The binder, a nanobody, covered a surface of a Methanobrevibacter STAS domain-containing protein where the first strand meets two helices. This surface offered a hydrophobic patch bordered by acidic and basic side chains.

Target sequence: MLINIGAEFGTHLETSEVAVELIDILNKIPKDDFIIDFKDVSFITMNFAQAYYNAKYQSEKRISEINISDEISVVMGAADEACNP

Starting nanobody: EVQLVESGGGLVQPGGSLRLSCAASGFDFDLLSMSWVRQAPGKGLEWVATISVVSGVTDYVDSVKGRFTISRDNAKKSLYLQMNSLRAEDTAVYYCAASAFGDDSDPTAAEYRGQGTLVTVSS

Folding the sequences together gives this model.
Amino acid sequence: MLINIGAEFGTHLETSEVAVELIDILNKIPKDDFIIDFKDVSFITMNFAQAYYNAKYQSEKRISEINISDEISVVMGAADEACNP
Amino acid sequence: EVQLVESGGGLVQPGGSLRLSCAASGFDFDLLSMSWVRQAPGKGLEWVATISVVSGVTDYVDSVKGRFTISRDNAKKSLYLQMNSLRAEDTAVYYCAASAFGDDSDPTAAEYRGQGTLVTVSS
Repeated sequence: MLINIGAEFGTHLETSEVAVELIDILNKIPKDDFIIDFKDVSFITMNFAQAYYNAKYQSEKRISEINISDEISVVMGAADEACNP
Repeated sequence: EVQLVESGGGLVQPGGSLRLSCAASGFDFDLLSMSWVRQAPGKGLEWVATISVVSGVTDYVDSVKGRFTISRDNAKKSLYLQMNSLRAEDTAVYYCAASAFGDDSDPTAAEYRGQGTLVTVSS
């Protein structure tokens, strides 16, 4: 299932609460596989990124990401490594 | 079975206000992005507004910005459109439409759409 999170949450993903809400919604949807499309996201915080990967790795869903821009890829990568060494 | 039922249309003078409602049934409403689309006489469908699953995130066509407000009440499984400062060009049949979470496809092509409610703005 392809999800444009910029369309749902806007271009700036700033809080841990947004990340938790995203994964909580995915957990309610009766599908096993999700692709999160970051094409309309231009900014994230470490608070969002850490909460996202923590919640992602606690979920039973298979979640992948596409279209992560160069601007946010460093923060996402660091948060991913911190949550899944 | 999914059903969407619009209401609240009517005849109103220019500058007036109306509040449209859309009642949803047969959905997990909390997981849907909801839109209003409209069809003016002799014209195609036009997207008006969308409200995401996250109730604070909305978007509008430029011609209605500042005049129309989309909202939802998940407990009542209902979608609303508050229309203020109505103009003759707002005359149309208004439909509500439902989309899956994160679906950014064109709401005017939505599989699930109600029967519509007529809004006429005339002196």

All structures and binding outcomes here are predictions, with no affinity measurements behind them. Residues are numbered sequentially along each chain, not by an antibody scheme.

At the start, the binder's CDR3 placed Phe101 on the hydrophobic patch and Gly102 and Asp104 beside target Asn4. CDR2 lay against target Glu8, Phe9, Glu21 and Ile25, while CDR1 reached Glu8, Lys28 and Ile29.

In round 1, introducing p.Phe101Arg into the binder decreased its predicted affinity. Phe101 had rested against target Ile3, Glu8, Phe9, Leu22, Ile25, Leu26 and Ile29, whereas the arginine variant could not be placed reliably. A charged group probably suited this largely nonpolar patch poorly, and Phe101 stayed.

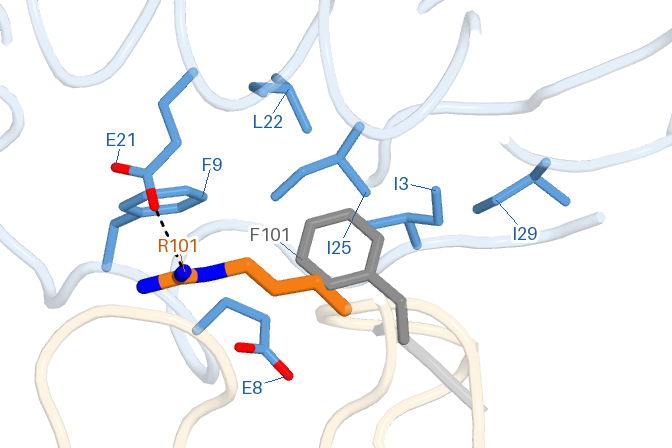
The p.Phe101Arg site, with the old side chain gray, the new one orange, and target residues including Ile3, Phe9, Leu22 and Ile25 blue. Here and below, any dashes link polar atoms that lie close in one sampled model; the discussion ignores those that don't recur across predictions.

Round 2 flagged p.Leu31Glu for a predicted loss of affinity. In CDR1, Leu31 had leaned on target Lys28 and Ile29, and with glutamate no dependable binding mode emerged. Any attraction to the lysine apparently failed to repay the loss of nonpolar contact, so the starting design was kept.

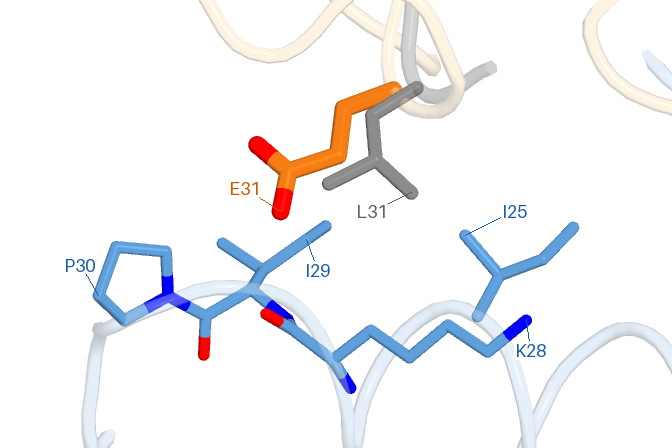
Mutation p.Leu31Glu beside target Ile25, Lys28, Ile29 and Pro30.

For p.Val53Ala, in round 3, the model expected binding to rise. This CDR2 residue kept its backbone hydrogen bond to target Glu8 but gave up contact with target Ile25. Binder Leu31 now reached Ile25, and binder Ser55 bonded to the Glu8 backbone. Meanwhile, binder Ser33 lost its hydrogen bond to Glu8, and binder Phe101 its contact with target Leu26. The smaller side chain may have let the loops settle more comfortably. This became the best design so far.

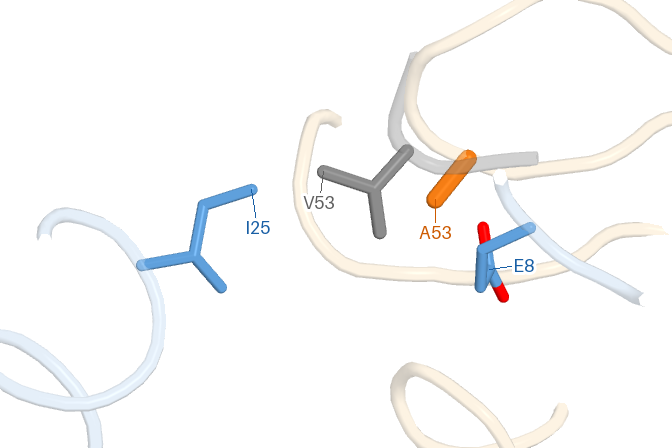
Mutation p.Val53Ala beside target Glu8 and Ile25.

Round 4's variant, p.Phe101Leu, was predicted to be strongly affinity-lowering. In the best design so far, the ring touched target Ile3, Glu8, Phe9, Leu22, Ile25 and Ile29. Leucine gave no trustworthy complex and was dropped. It is nonpolar but smaller and branched, which suggested that hydrophobicity alone was not enough here.

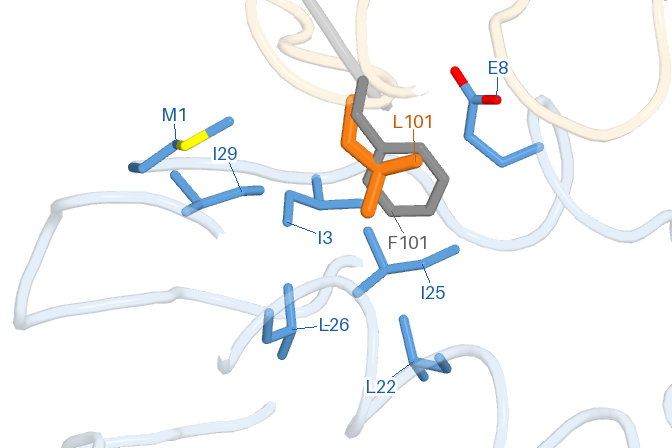
Mutation p.Phe101Leu among target Ile3, Leu22, Ile25, Leu26 and Ile29.

Should p.Phe101Asp be adopted, round 5 predicted, the target would be held far more weakly. Aspartate replaced the ring with a short, charged group, and the binder's placement became uncertain. Stripping water from a carboxylate among hydrophobic residues, close to target Glu8, would likely be costly. Phe101 was retained.

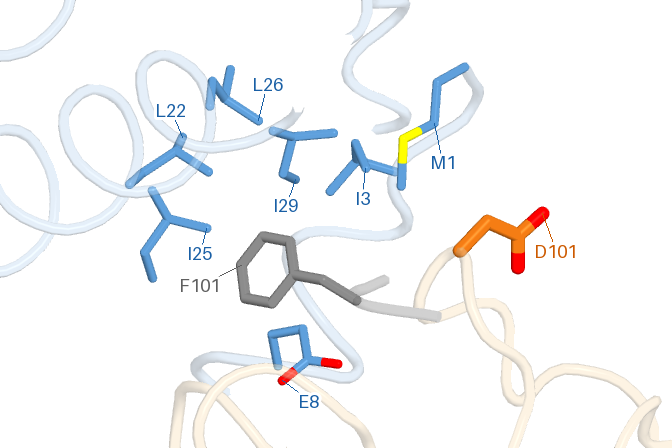
Mutation p.Phe101Asp, overlaid on the earlier design's pose, with target Ile3, Glu8, Leu22 and Ile25.

Introducing p.Ser33Thr in round 6 left predicted affinity about unchanged. Ser33 in CDR1 now only grazed target Glu8, and threonine formed a hydrogen bond to it. The new bond may have done little more than replace bonds to water. The mutation was not carried forward.

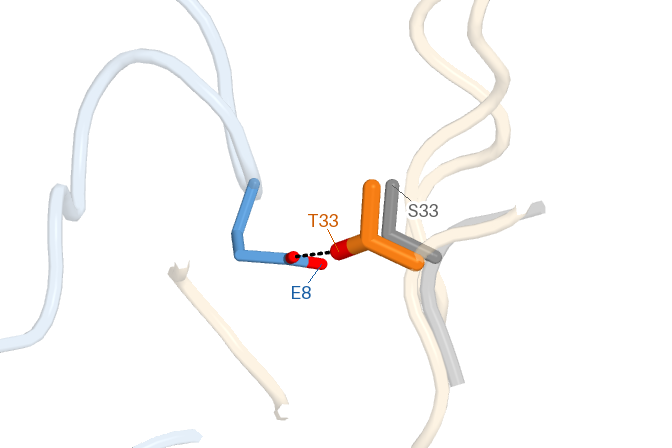
Mutation p.Ser33Thr beside target Glu8.

Round 7 flagged p.Asp104Leu for a large predicted loss of affinity. Asp104 in CDR3 had lain against target Asn4, hydrogen-bonded to it and formed a salt bridge with target Lys39, although it also sat near the like charge of target Asp40. Leucine can make neither polar interaction, and the variant had no reliable placement. Those interactions seemed to outweigh any repulsion, and Asp104 stayed.

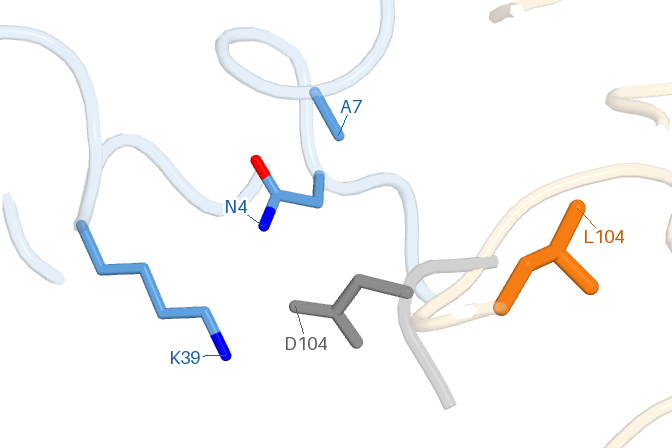
Mutation p.Asp104Leu, overlaid on the earlier design's pose, with target Asn4, Ala7 and Lys39.

For p.Phe101Trp, in round 8, the model expected binding to fall sharply. Phenylalanine had fitted between target Ile3 on the strand and Leu22 and Ile25 on a helix. Tryptophan preserved aromatic character, but no convincing complex resulted. Its larger double ring may have been too bulky for that space, and it was set aside.

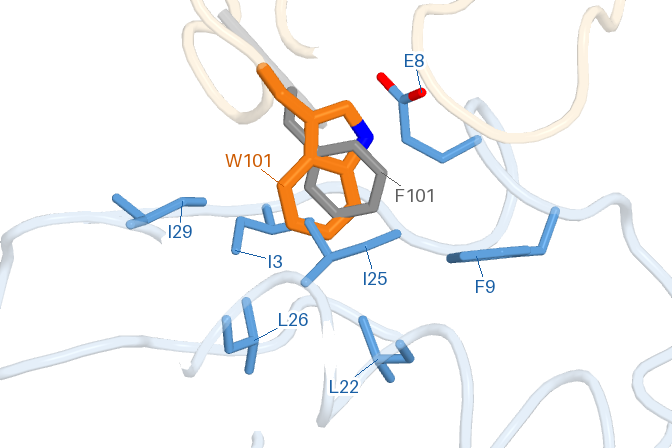
Mutation p.Phe101Trp among target Ile3, Phe9, Leu22, Ile25 and Leu26.

Variant p.Val54Leu, in round 9, was computed to be strongly affinity-lowering. Val54 in CDR2 had nestled against target Phe9, Glu21 and Ile25, while leucine left the binding mode unresolved. The site may prefer a compact side chain that branches next to the backbone. Leucine was not kept.

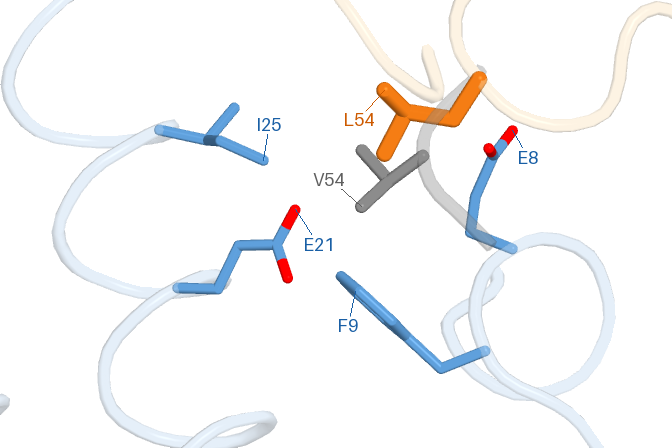
Mutation p.Val54Leu beside target Glu8, Phe9, Glu21 and Ile25.

Were p.Ala100Met adopted, according to the round 10 prediction, the target would be held more weakly. Ala100 in CDR3 had only brushed target Met1, and the variant could not be positioned with confidence. That faint contact did not explain the loss, though a long side chain might have crowded the loop. Ala100 remained.

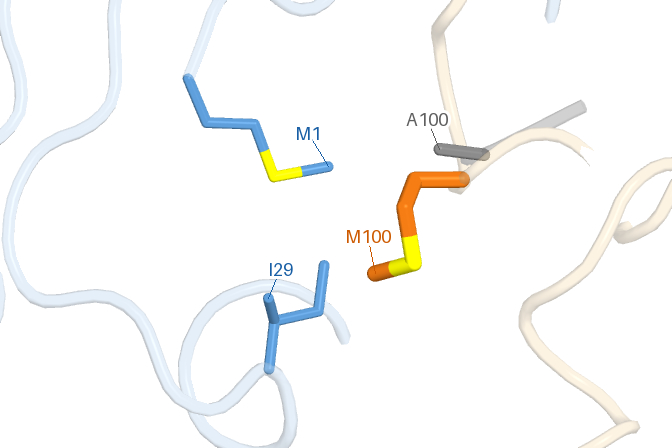
Mutation p.Ala100Met beside target Met1 and Ile29.

In round 11, introducing p.Ala100Asn left the modelled affinity essentially where it was. Like alanine, asparagine made only glancing contact with target Met1. A modest polar side chain appeared to be tolerated without adding anything, and the best design so far stood.

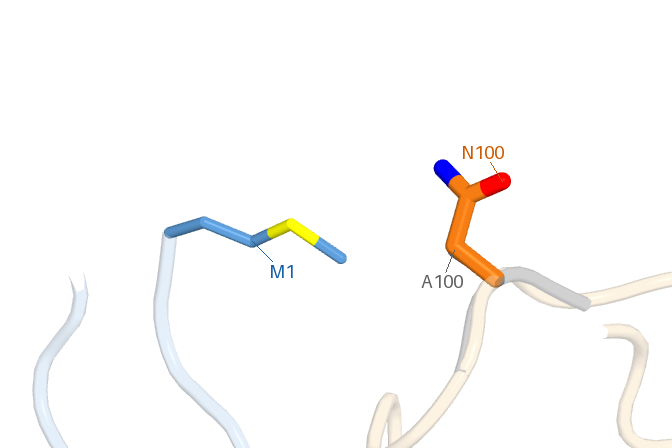
Mutation p.Ala100Asn beside target Met1.

The flag on p.Phe101Met in round 12 was a large predicted loss of affinity. The ring's contacts, from target Ile3 to Ile29, gave way to an uncertain binding mode. Methionine is hydrophobic but flexible, and presumably could not reproduce a flat, rigid surface. Phe101 was again retained.

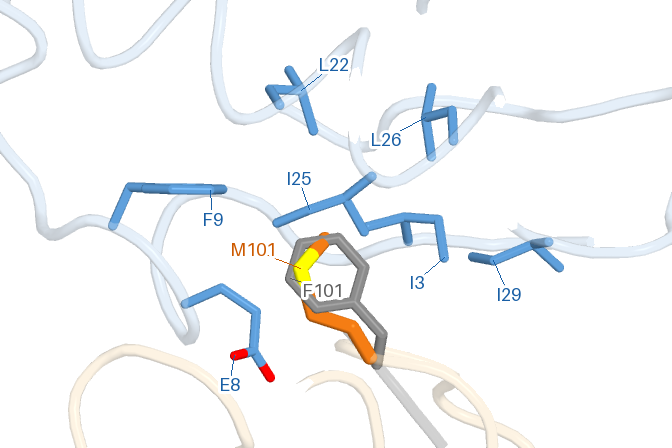
Mutation p.Phe101Met among target Ile3, Phe9, Leu22, Ile25 and Ile29.

For p.Gly102Asn, in round 13, binding was expected to fall steeply. The backbone of Gly102 in CDR3 had made hydrogen bonds to the backbone of target Asn4 and to target Glu8. Asparagine yielded no credible arrangement and was discarded. Such a close approach to the strand may depend on glycine's lack of a side chain or its wider range of backbone angles.

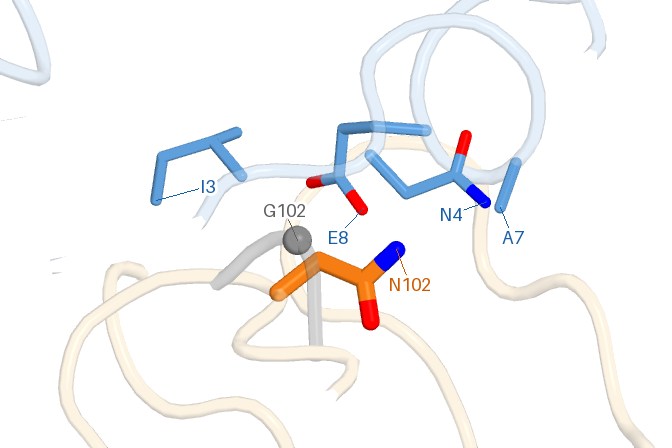
Mutation p.Gly102Asn beside target Ile3, Asn4, Ala7 and Glu8.

Round 14's variant, p.Val54Thr, was predicted to be strongly affinity-enhancing. Threonine kept valine's contacts with target Phe9 and Glu21, lost the one with Ile25, and added a hydrogen bond to the backbone of target Glu8, while binder Ser55 lost its own bond to that backbone. Binder Val57 gained contacts with target Ala7 and Phe9, and binder Phe101 regained target Leu26. Threonine has nearly valine's shape but carries a hydroxyl, which plausibly suited this partly polar spot and helped reseat CDR2. The best design so far now carried Ala53 and Thr54.

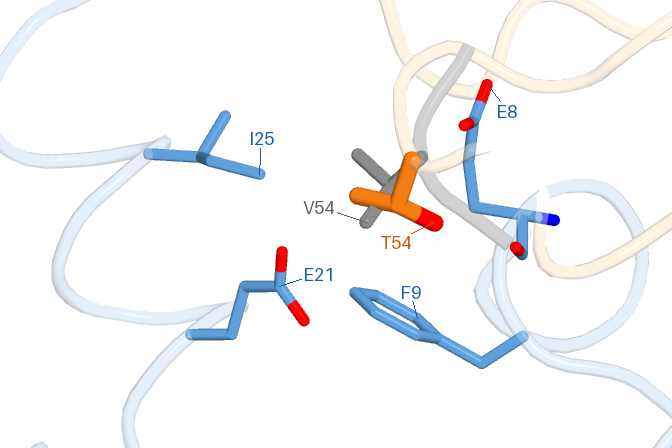
Mutation p.Val54Thr beside target Glu8, Phe9, Glu21 and Ile25.

Should p.Gly102Asn be added to this updated design, round 15 predicted, the target would be held much more weakly. Binder Gly102 still made its backbone bonds to target Asn4 and Glu8, and asparagine again left the complex ill-defined. The change in CDR2 had evidently not eased the constraint on CDR3, so glycine stayed.

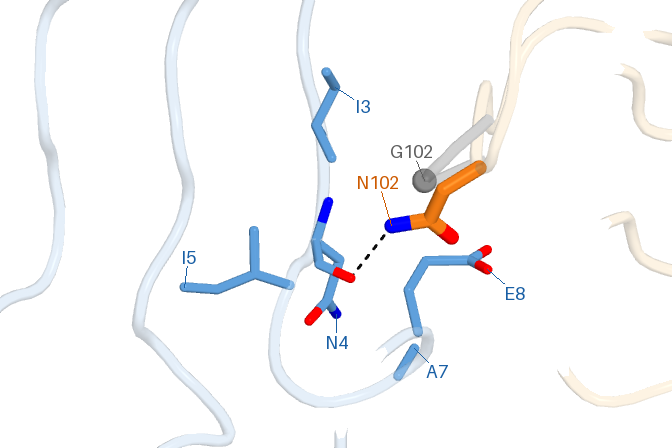
Mutation p.Gly102Asn beside target Ile3, Asn4, Ile5, Ala7 and Glu8.

Introducing p.Ala100Tyr in round 16 greatly decreased predicted affinity. Alanine had scarcely reached target Met1, and the tyrosine variant found no dependable placement. Taken with methionine and asparagine, this suggested a limit on size, with the bulkiest residue faring worst. Ala100 was kept.

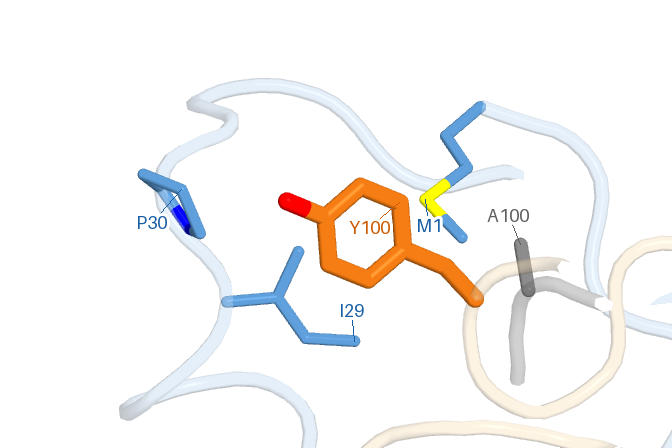
Mutation p.Ala100Tyr beside target Met1, Ile29 and Pro30.

Round 17 flagged p.Gly56Arg for a predicted gain in affinity. Gly56 in CDR2 had only skimmed target Glu8, whereas arginine lay against target Phe9 and formed a salt bridge with target Glu21. Binder Thr54 lost its hydrogen bond to the Glu8 backbone and its contact with Phe9. The charge pairing and new packing probably more than compensated, and the mutation was carried forward.

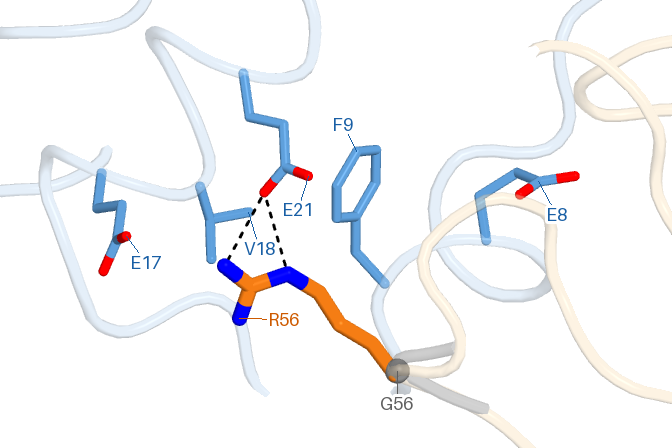
Mutation p.Gly56Arg beside target Glu8, Phe9, Glu17, Val18 and Glu21.

The best design overall combined p.Val53Ala, p.Val54Thr and p.Gly56Arg, all in CDR2. Its predicted binding ranked far above that of the start, and its interface was modelled with confidence.

Final nanobody: EVQLVESGGGLVQPGGSLRLSCAASGFDFDLLSMSWVRQAPGKGLEWVATISATSRVTDYVDSVKGRFTISRDNAKKSLYLQMNSLRAEDTAVYYCAASAFGDDSDPTAAEYRGQGTLVTVSS

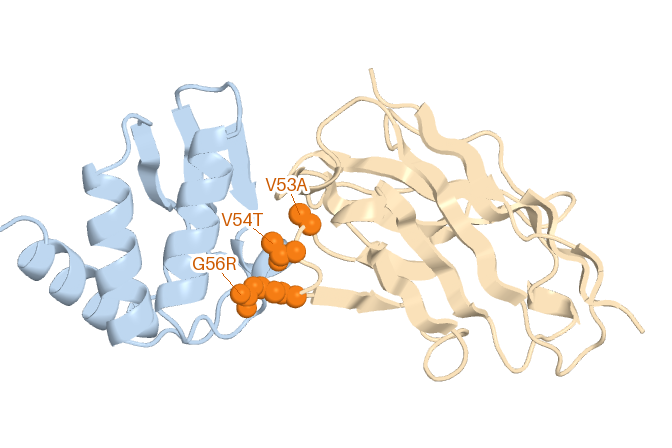
The whole final complex, with the target pale blue, the binder pale orange and the side chains that differ from the start as orange spheres.

Against this target, the predictions favored a CDR3 with phenylalanine at 101 on the hydrophobic patch, glycine at 102 bonded through its backbone to target Asn4 and Glu8, and aspartate at 104 paired with target Asn4 and Lys39. In CDR2, they favored a small residue at 53, a compact threonine at 54, and an arginine at 56 reaching target Phe9 and Glu21. Binder Ser52 and Val57 also contacted the target, around Ala7, Glu8 and Phe9, but were never varied.

The predictions argued against charged, aliphatic or larger aromatic replacements at binder position 101, asparagine at 102, and a nonpolar leucine at 104. They also disfavored long or bulky side chains at 100, the longer leucine at 54, and an acidic residue at 31.